The site on this PAN domain protein from Strongyloidea poses a mixed chemical problem: its largely helical surface combines nonpolar side chains with acidic and basic ones, so a binder must cover the former while accommodating both kinds of charge. The binder is an antibody Fv, numbered sequentially along each chain. All structures and outcomes here are computed predictions, plausible but untested by experiment.

Target sequence: MGGEYSACIAPSYFVTASVPILQSYQFVSIFNQMHYVCGAGMQIYLDNEDCMSTTWGGETGDLLNACRYSFEQKSDKLPDNACFLANTFTSCFEQQFQQGCGLDARDTQFWGCEYARVEVFTRFPQCEVSCVLPYAGGIIG

Starting design: VH: EVQLVESGGGLVQPGGSLRLSCAASGFTSISQDFHWVRQAPGKGLEWLGEIMIEVQIADYADSVKGRFTISADTSKNTAYLQMNSLRAEDTAVYYCARSISDFLSTVLAYWGQGTLVTVSS VL: DIQMTQSPSSLSASVGDRVTITCRASQDIYRMLAWYQQKPGKAPKLLIYSSRRLESGVPSRFSGSGSGTDFTLTISSLQPEDFATYYCQQYLDLDRTFGQGTKVEIK

In silico complex, binder last:
């Protein structure tokens, strides 16, 4: 039983953690991220539930919050560079799941990148951001 | 060994202009940002701005926005601080610094020796 | 802008004393805080980043703690070479503001 199943049943679970004001893009972003978590990303999360759940808290959780804050501040101030900043933002998330789950859990790194990429796509759909697949030529499993 | 060497400091009259240079050597990545930080005599540190060298985009502290311009020449691994409309309160030691190249790692790990700028009649 | 307030502005201590310097941010900066040491006539030197991570070559008597808005730099046993001014700096946003500094004087 993973505590992350409650997020798929109650989508607002992630929203209440750190977003005091809902703007149309931020609200849509959270919804689209939940769609990934409860869909294509679900198996990766279930396979790595303990380390991924831990990654949202403590030092790595603080750094994930800093990744988002920095991206939002920089992209607002430097909108012509949003796509460069978006690629750095997705790498930032990838690195935190690497820290939380280890170098060998490459699927968690892909998951972190993809979770952040969904957020980028909601606000900056013109940006080409890609995440490195954890296993060349196929899906793990 | 990595090094940052500032140059171009000196005495200048109020309203004048001065251009500082920061030559970097020993760095293996061009994606590291250059930062300028100043310290007035007997005072604390003040961040002035940065240039994201890979995209050639500069950002500035409000105190110097519009008067100072930061630029870089990647072929020379050198950053520049163009200071215009100088005032007495711009008198300071000007440091160049470089961050570790990471989106969140704008920690100023590398510093030059500083160059003194004196704005006086 | 994120404002950084250091306390105290100066202190005097003896060799061997435990010294504590605090830094407060005007908003949540998570762990995005660095500490620098500056000796007279020299450039600042990075001591600690990410609130508590020691830079390579920094003696273990230096430690950092805190997250959110309240941060502490501790020198567990003050040495004569630790006579310096210490600055905190937030690096969460683009403005990278510094605290006003804390001067540590040895009696």
């Amino acid at each position: 039983m993973g505590g992350e199943y409650s997020a798929c049943i109650a989508p607002s679970y992630f929203v209440t953690a750190s977003v005091p004001i809902l703007q149309s893009y931020q609200f849509v972003s959270i919804f689209n991220q939940m769609h990934y978590v409860c869909g294509a990303g679900m198996q990766i999360y279930l396979d790595n539930e303990d380390c991924m759940s831990t990654t949202w808290g403590g030092e790595t959780g603080d750094l994930l919050n800093a990744c988002r804050y920095s991206f939002e501040q920089k992209s607002d101030k430097l909108p012509d560079n949003a796509c460069f900043l978006a690629n750095t933002f997705t790498s930032c998330f990838e690195q935190q799941f690497q820290q939380g789950c280890g170098l060998d859990a490459r699927d968690t790194q892909f998951w972190g990148c993809e979770y952040a990429r969904v957020e980028v796509f909601t606000r900056f759909p013109q940006c080409e951001v890609s995440c490195v697949l954890p296993y060349a030529g196929g899906i793990i499993g | 060994e990595v090094q940052l060497v500032e140059s171009g400091g000196g005495l200048v009259q109020p309203g004048g202009s001065l251009r500082l240079s920061c030559a970097a050597s020993g760095f293996t990545s061009i994606s590291q940002d250059f930062h300028w930080v100043r310290q007035a005599p007997g005072k604390g540190l003040e961040w002035l701005g940065e240039i994201m060298i890979e995209v050639q985009i500069a950002d500035y502290a409000d105190s110097v926005k519009g008067r100072f311009t930061i630029s870089a020449d990647t072929s020379k691994n050198t950053a520049y601080l163009q200071m215009n409309s100088l005032r007495a309160e711009d008198t300071a030691v000007y440091y160049c610094a470089r961050s570790i190249s990471d989106f969140l790692s704008t920690v100023l790990a590398y510093w030059g020796q500083g160059t003194l700028v004196t704005v006086s009649s | 802008d994120i404002q950084m307030t250091q306390s105290p502005s100066s202190l005097s201590a003896s060799v061997g004393d435990r010294v504590t310097i605090t830094c407060r941010a005007s908003q949540d900066i998570y762990r995005m805080l660095a500490w620098y040491q500056q000796k007279p006539g020299k450039a600042p030197k990075l001591l600690i980043y990410s609130s508590r991570r020691l830079e390579s070559g920094v003696p273990s008597r230096f430690s950092g703690s805190g997250s959110g808005t309240d941060f502490t730099l501790t020198i567990s046993s003050l040495q004569p070479e630790d006579f310096a001014t210490y600055y905190c700096q937030q690096y969460l946003d683009l403005d990278r503001t510094f605290g006003q500094g804390t001067k540590v004087e040895i009696k």

## Mutant 1

Light-chain S50G and R53K leave the score essentially level with the starting design, which remains the baseline. Gly50 gives up a marginal contact with target Glu59, while Lys53 preserves the salt bridge that arginine makes to that residue. Either cation appears to serve.

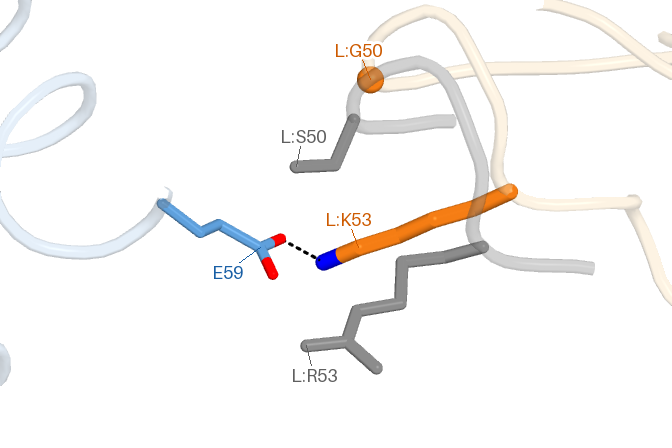
Light-chain R53K and S50G beside target Glu59, with old side chains in gray, new ones in orange and target residues in blue. Throughout, dashed lines are the polar contacts of just the one model drawn; a bond that most other predictions lack is treated as absent in the text.

## Mutant 2

Heavy-chain F103M with light-chain R31L performs on a par with the baseline in silico. Met103 loses a glancing contact with target Thr88. Leu31 trades the salt bridge to target Asp62 for packing against Glu59, Asp62 and Leu63, which may compensate. Neither swap is kept.

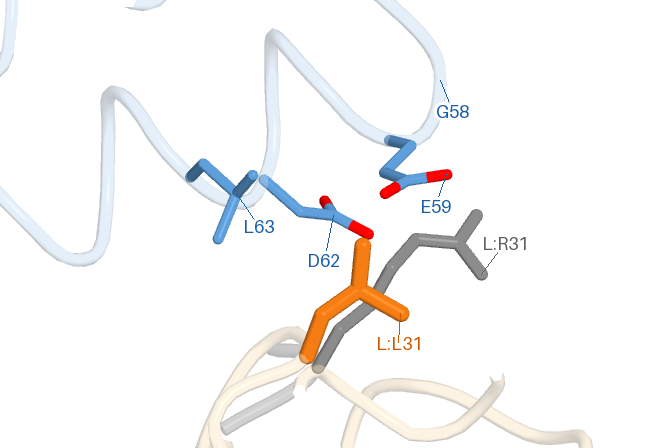
Light-chain R31L with target Gly58, Glu59, Asp62 and Leu63.

## Mutant 3

The heavy-chain D102E and F103Y mutant is inferior by the score. Glu102 only brushes target Thr88, whereas Tyr103 gains packing against Ser91, Cys92 and Gln95. The binder shifts, however, forming a salt bridge from heavy-chain Glu50 to target Lys74 but losing existing contacts with target Cys92, Tyr69 and Asp62. The losses may outweigh the gains.

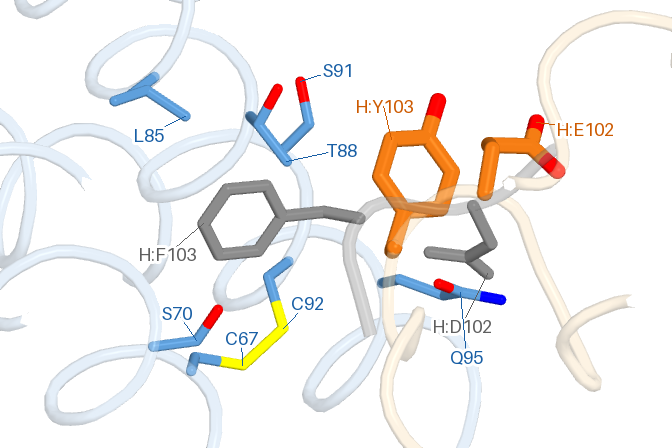
Heavy-chain F103Y and D102E near target Thr88, Ser91, Cys92 and Gln95.

## Mutant 4

Pairing heavy-chain F103Y with light-chain L92V makes the design far less likely to bind, by the model. No reliable binding geometry emerges, so the new contacts are unknown. In the baseline, Leu92 rests against target Ala66 and Tyr69, which the shorter, beta-branched valine may fail to reach.

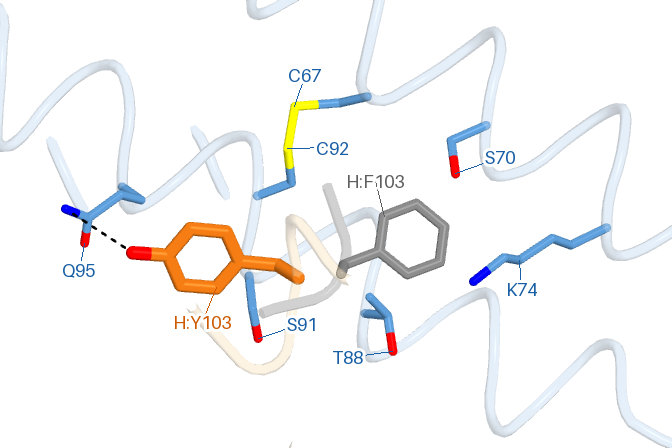
Heavy-chain F103Y near target Thr88, Ser91, Cys92 and Gln95.

## Mutant 5

With light-chain S50G and L92P, the design underperforms severely in silico, and the model cannot place it with confidence. Because S50G is tolerated in mutant 1, proline is the likelier cause. It removes the leucine that meets target Ala66 and Tyr69, and may also distort the loop.

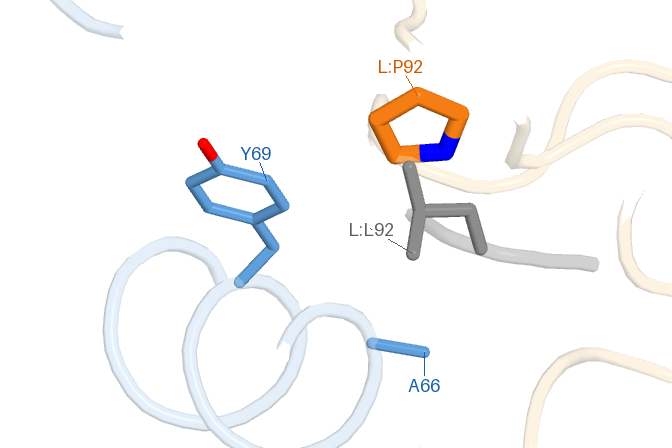
Light-chain L92P with target Ala66 and Tyr69.

## Mutant 6

Heavy-chain F103P with light-chain Y30L is expected to be a stronger binder and becomes the baseline. Where Phe103 only grazes target Thr88, Pro103 lies against Cys92 and Gln95. Leu30 retains the tyrosine's contacts with target Asp62 and Asn65 and adds Ala66. Heavy-chain Leu104 also reaches target Leu63, although light-chain Gln27 loses its hydrogen bond to target Tyr69. Compact nonpolar side chains may fit these helices better than aromatic rings, but neither swap can be credited alone.

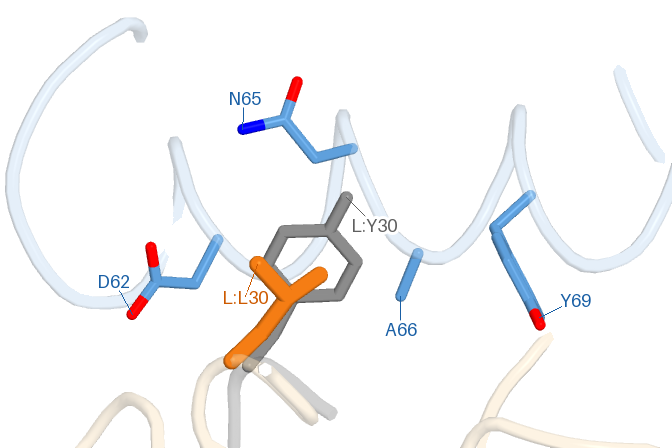
Light-chain Y30L with target Asp62, Asn65, Ala66 and Tyr69.

## Mutant 7

The combination of heavy-chain L104Y and light-chain L92A is far inferior by the score and yields no dependable complex. Tyrosine may be too bulky for the place Leu104 occupies among target Leu63, Ala66, Cys67 and Cys92. Alanine probably also sacrifices much of the packing that Leu92 provides.

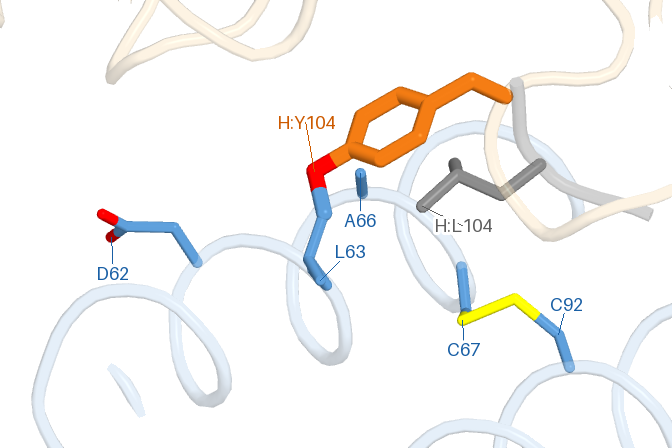
Heavy-chain L104Y with target Asp62, Leu63, Ala66, Cys67 and Cys92.

## Mutant 8

Heavy-chain F34M and V55I together outperform the baseline in silico, and both are carried forward. Ile55, one carbon larger than valine, keeps target Phe84 and takes up an Asn81 contact that heavy-chain Ile57 loses. Light-chain Arg31 gains a hydrogen bond to the backbone of target Gly58, while heavy-chain Leu104 loses target Leu63 and Cys67. Position 34 has no persistent target contact before or after, so the contacts cannot explain any part it plays.

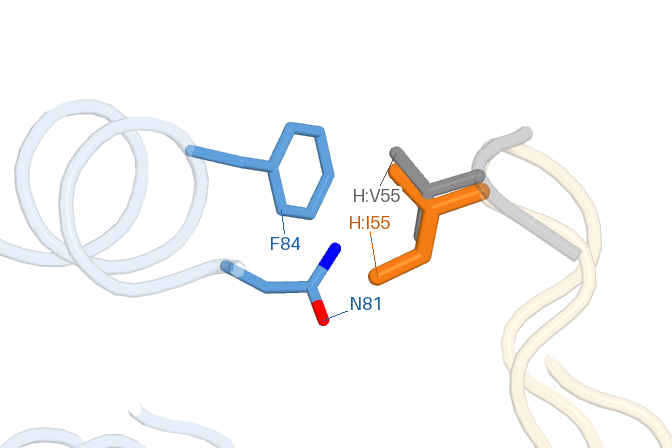
Heavy-chain V55I with target Asn81 and Phe84.

## Mutant 9

Light-chain S50K and R53Y make the design more likely to bind, by the model, and both join the baseline. Ser50, by now hydrogen-bonded to target Glu59, gives way to a lysine that lies against Leu63. Tyr53 replaces the salt bridge to target Glu59 with a hydrogen bond and maintains the packing there. Heavy-chain Pro103 and Leu104 gain target Thr88 and Cys67, respectively, while light-chain Arg31 releases target Gly58. Better coverage of the nonpolar patch may explain the improvement.

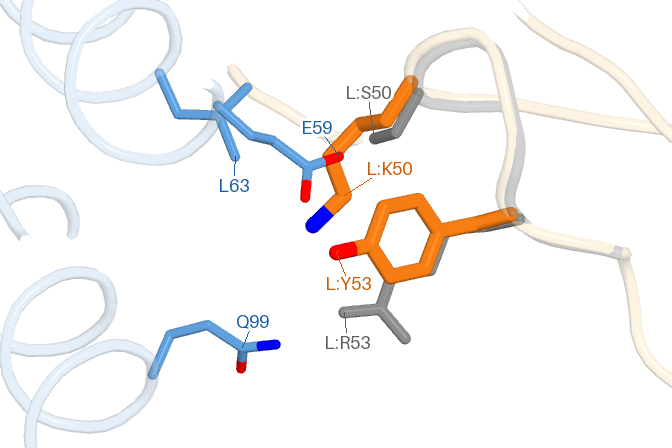
Light-chain R53Y and S50K with target Glu59, Leu63 and Gln99, the old binder superposed on the new pose.

## Mutant 10

Heavy-chain L104S with light-chain R31N is expected to be a much weaker binder. Leu104 now spans target Leu63, Ala66, Cys67, Cys92 and Gln96, whereas the small, polar serine scarcely reaches Cys92. Asn31 offers target Asp62 a hydrogen bond in place of a salt bridge and packing. Uncovering the nonpolar patch is plausibly the greater cost.

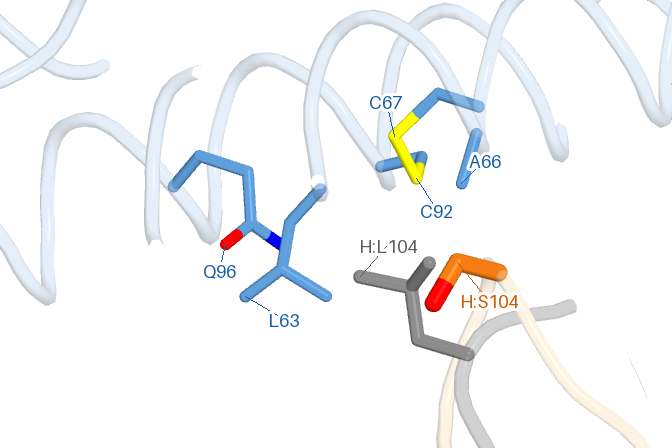
Heavy-chain L104S with target Leu63, Ala66, Cys67, Cys92 and Gln96.

## Mutant 11

The mutant carrying heavy-chain D102E and light-chain L30S underperforms by a wide margin in silico. Position 102 loses only a faint contact with target Gln95. Ser30, by contrast, surrenders the leucine's packing against target Asp62, Asn65 and Ala66, and light-chain Asp93 and Leu94 lose their hydrogen bonds to target Gln73. These light-chain losses seem the likelier explanation.

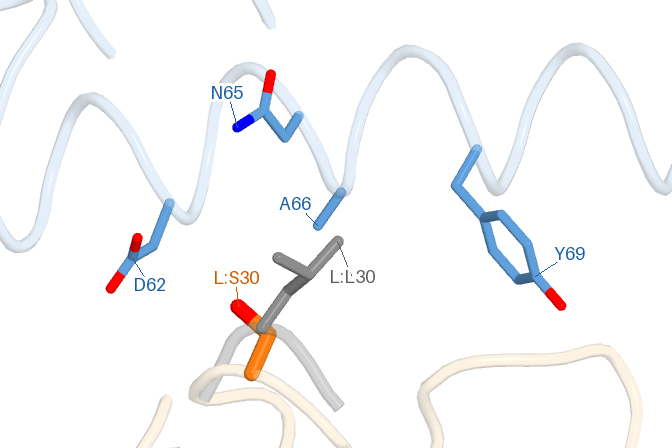
Light-chain L30S with target Asp62, Asn65, Ala66 and Tyr69.

## Mutant 12

Heavy-chain L104P plus light-chain R31Y is greatly inferior by the score. Pro104 keeps target Ala66, Cys67 and Cys92 and adds a backbone hydrogen bond to Ser70, but misses Leu63 and Gln96. Tyr31 still rests against target Glu59 and Asp62, without the salt bridge. Proline's short reach and rigidity may matter, although the surviving contacts leave so large a drop only partly explained.

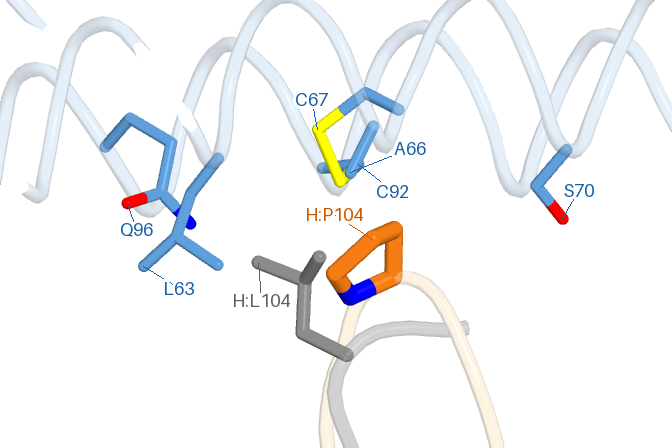
Heavy-chain L104P with target Leu63, Ala66, Cys67, Ser70, Cys92 and Gln96.

## Mutant 13

With light-chain R31N and D93R, the design is less likely to bind, by the model. Asn31 loses the salt bridge to target Asp62 and merely skims the surface. Position 93 exchanges its hydrogen bond to target Gln73 for a hydrogen bond and packing with Tyr69, and the backbone of light-chain Leu94 also loses its bond to Gln73. The decline is milder than in mutant 10, which shares R31N, suggesting a substantial cost for heavy-chain L104S there.

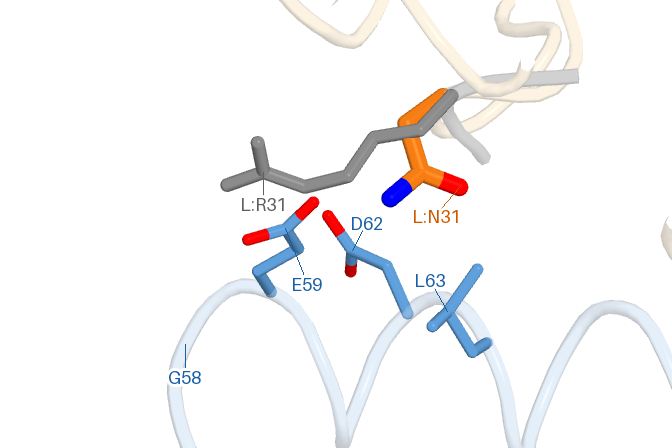
Light-chain R31N with target Gly58, Glu59, Asp62 and Leu63.

## Mutant 14

Heavy-chain S101N with light-chain L30G is expected to be a weaker binder. Position 101 stays at the fringe of the interface near target Thr88. Gly30 has no side chain to cover target Asp62, Asn65 and Ala66, which, as in mutant 11, points to a need for nonpolar bulk here.

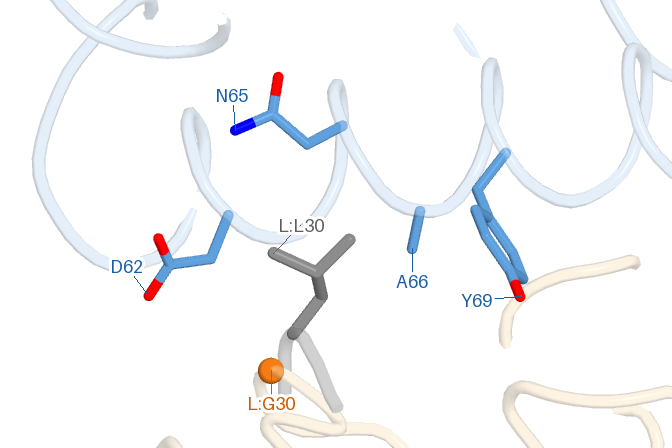
Light-chain L30G with target Asp62, Asn65, Ala66 and Tyr69.

## Mutant 15

Heavy-chain I57Q and light-chain L94G leave the score about unchanged and are not kept. Gln57 meets target Leu78 as isoleucine does. Gly94 loses its packing against target Gln73 and Lys74, and the hydrogen bonds from light-chain positions 93 and 94 to Gln73 disappear. These contacts thus appear dispensable, and their loss is unlikely to explain mutants 11 and 13 alone.

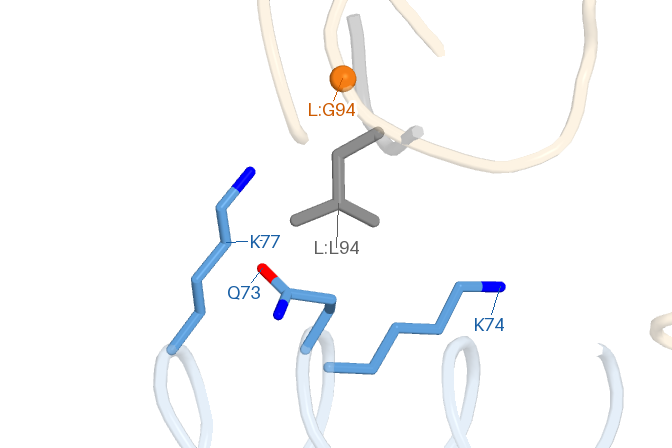
Light-chain L94G with target Gln73, Lys74 and Lys77.

## Mutant 16

The heavy-chain I57E and D102E mutant is about as likely to bind as the baseline, by the model, and does not replace it. Glu57 preserves the contact with target Leu78, presumably through its methylene groups, and Glu102 grazes target Gln95 just as aspartate does. This tolerance of D102E suggests that its partner swaps account for the declines in mutants 3 and 11.

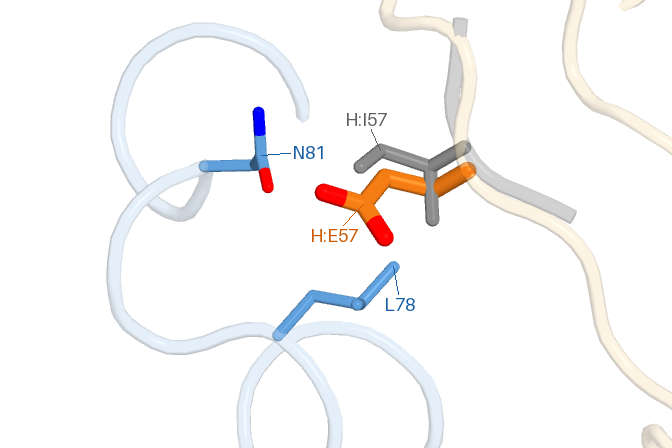
Heavy-chain I57E with target Leu78 and Asn81.

## Final design and target preferences

The best design is mutant 9, which is far superior to the start by the score and has a confidently predicted interface. It carries heavy-chain F34M, V55I and F103P and light-chain Y30L, S50K and R53Y.

Final design: VH: EVQLVESGGGLVQPGGSLRLSCAASGFTSISQDMHWVRQAPGKGLEWLGEIMIEIQIADYADSVKGRFTISADTSKNTAYLQMNSLRAEDTAVYYCARSISDPLSTVLAYWGQGTLVTVSS VL: DIQMTQSPSSLSASVGDRVTITCRASQDILRMLAWYQQKPGKAPKLLIYKSRYLESGVPSRFSGSGSGTDFTLTISSLQPEDFATYYCQQYLDLDRTFGQGTKVEIK

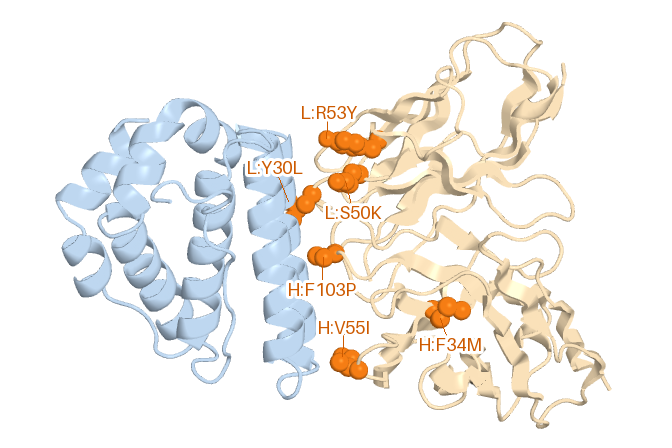
The final complex, with the target in pale blue, the binder in pale orange and side chains that differ from the start as orange spheres.

The predictions favor an aliphatic core around target Ala66, although every swap is tested in a pair and individual roles are inferred. Heavy-chain Leu104 covers target Leu63, Ala66, Cys67 and Cys92, light-chain Leu30 covers target Asp62, Asn65 and Ala66, and light-chain Leu92 covers target Ala66 and Tyr69. Compact nonpolar residues extend this core, with heavy-chain Pro103 against target Thr88 and Cys92 and heavy-chain Ile55 against target Asn81 and Phe84.

Around target Glu59 and Asp62, the model favors side chains that combine packing with a positive charge or a hydrogen bond, as light-chain Arg31, Arg52 and Tyr53 do, though not every salt bridge is needed. Heavy-chain positions 57 and 102 and light-chain position 94 appear permissive. The predictions argue against replacing heavy-chain Leu104 or light-chain Leu92, shrinking light-chain Leu30 to serine or glycine, and, more tentatively, placing tyrosine at heavy-chain position 103 or asparagine at light-chain position 31.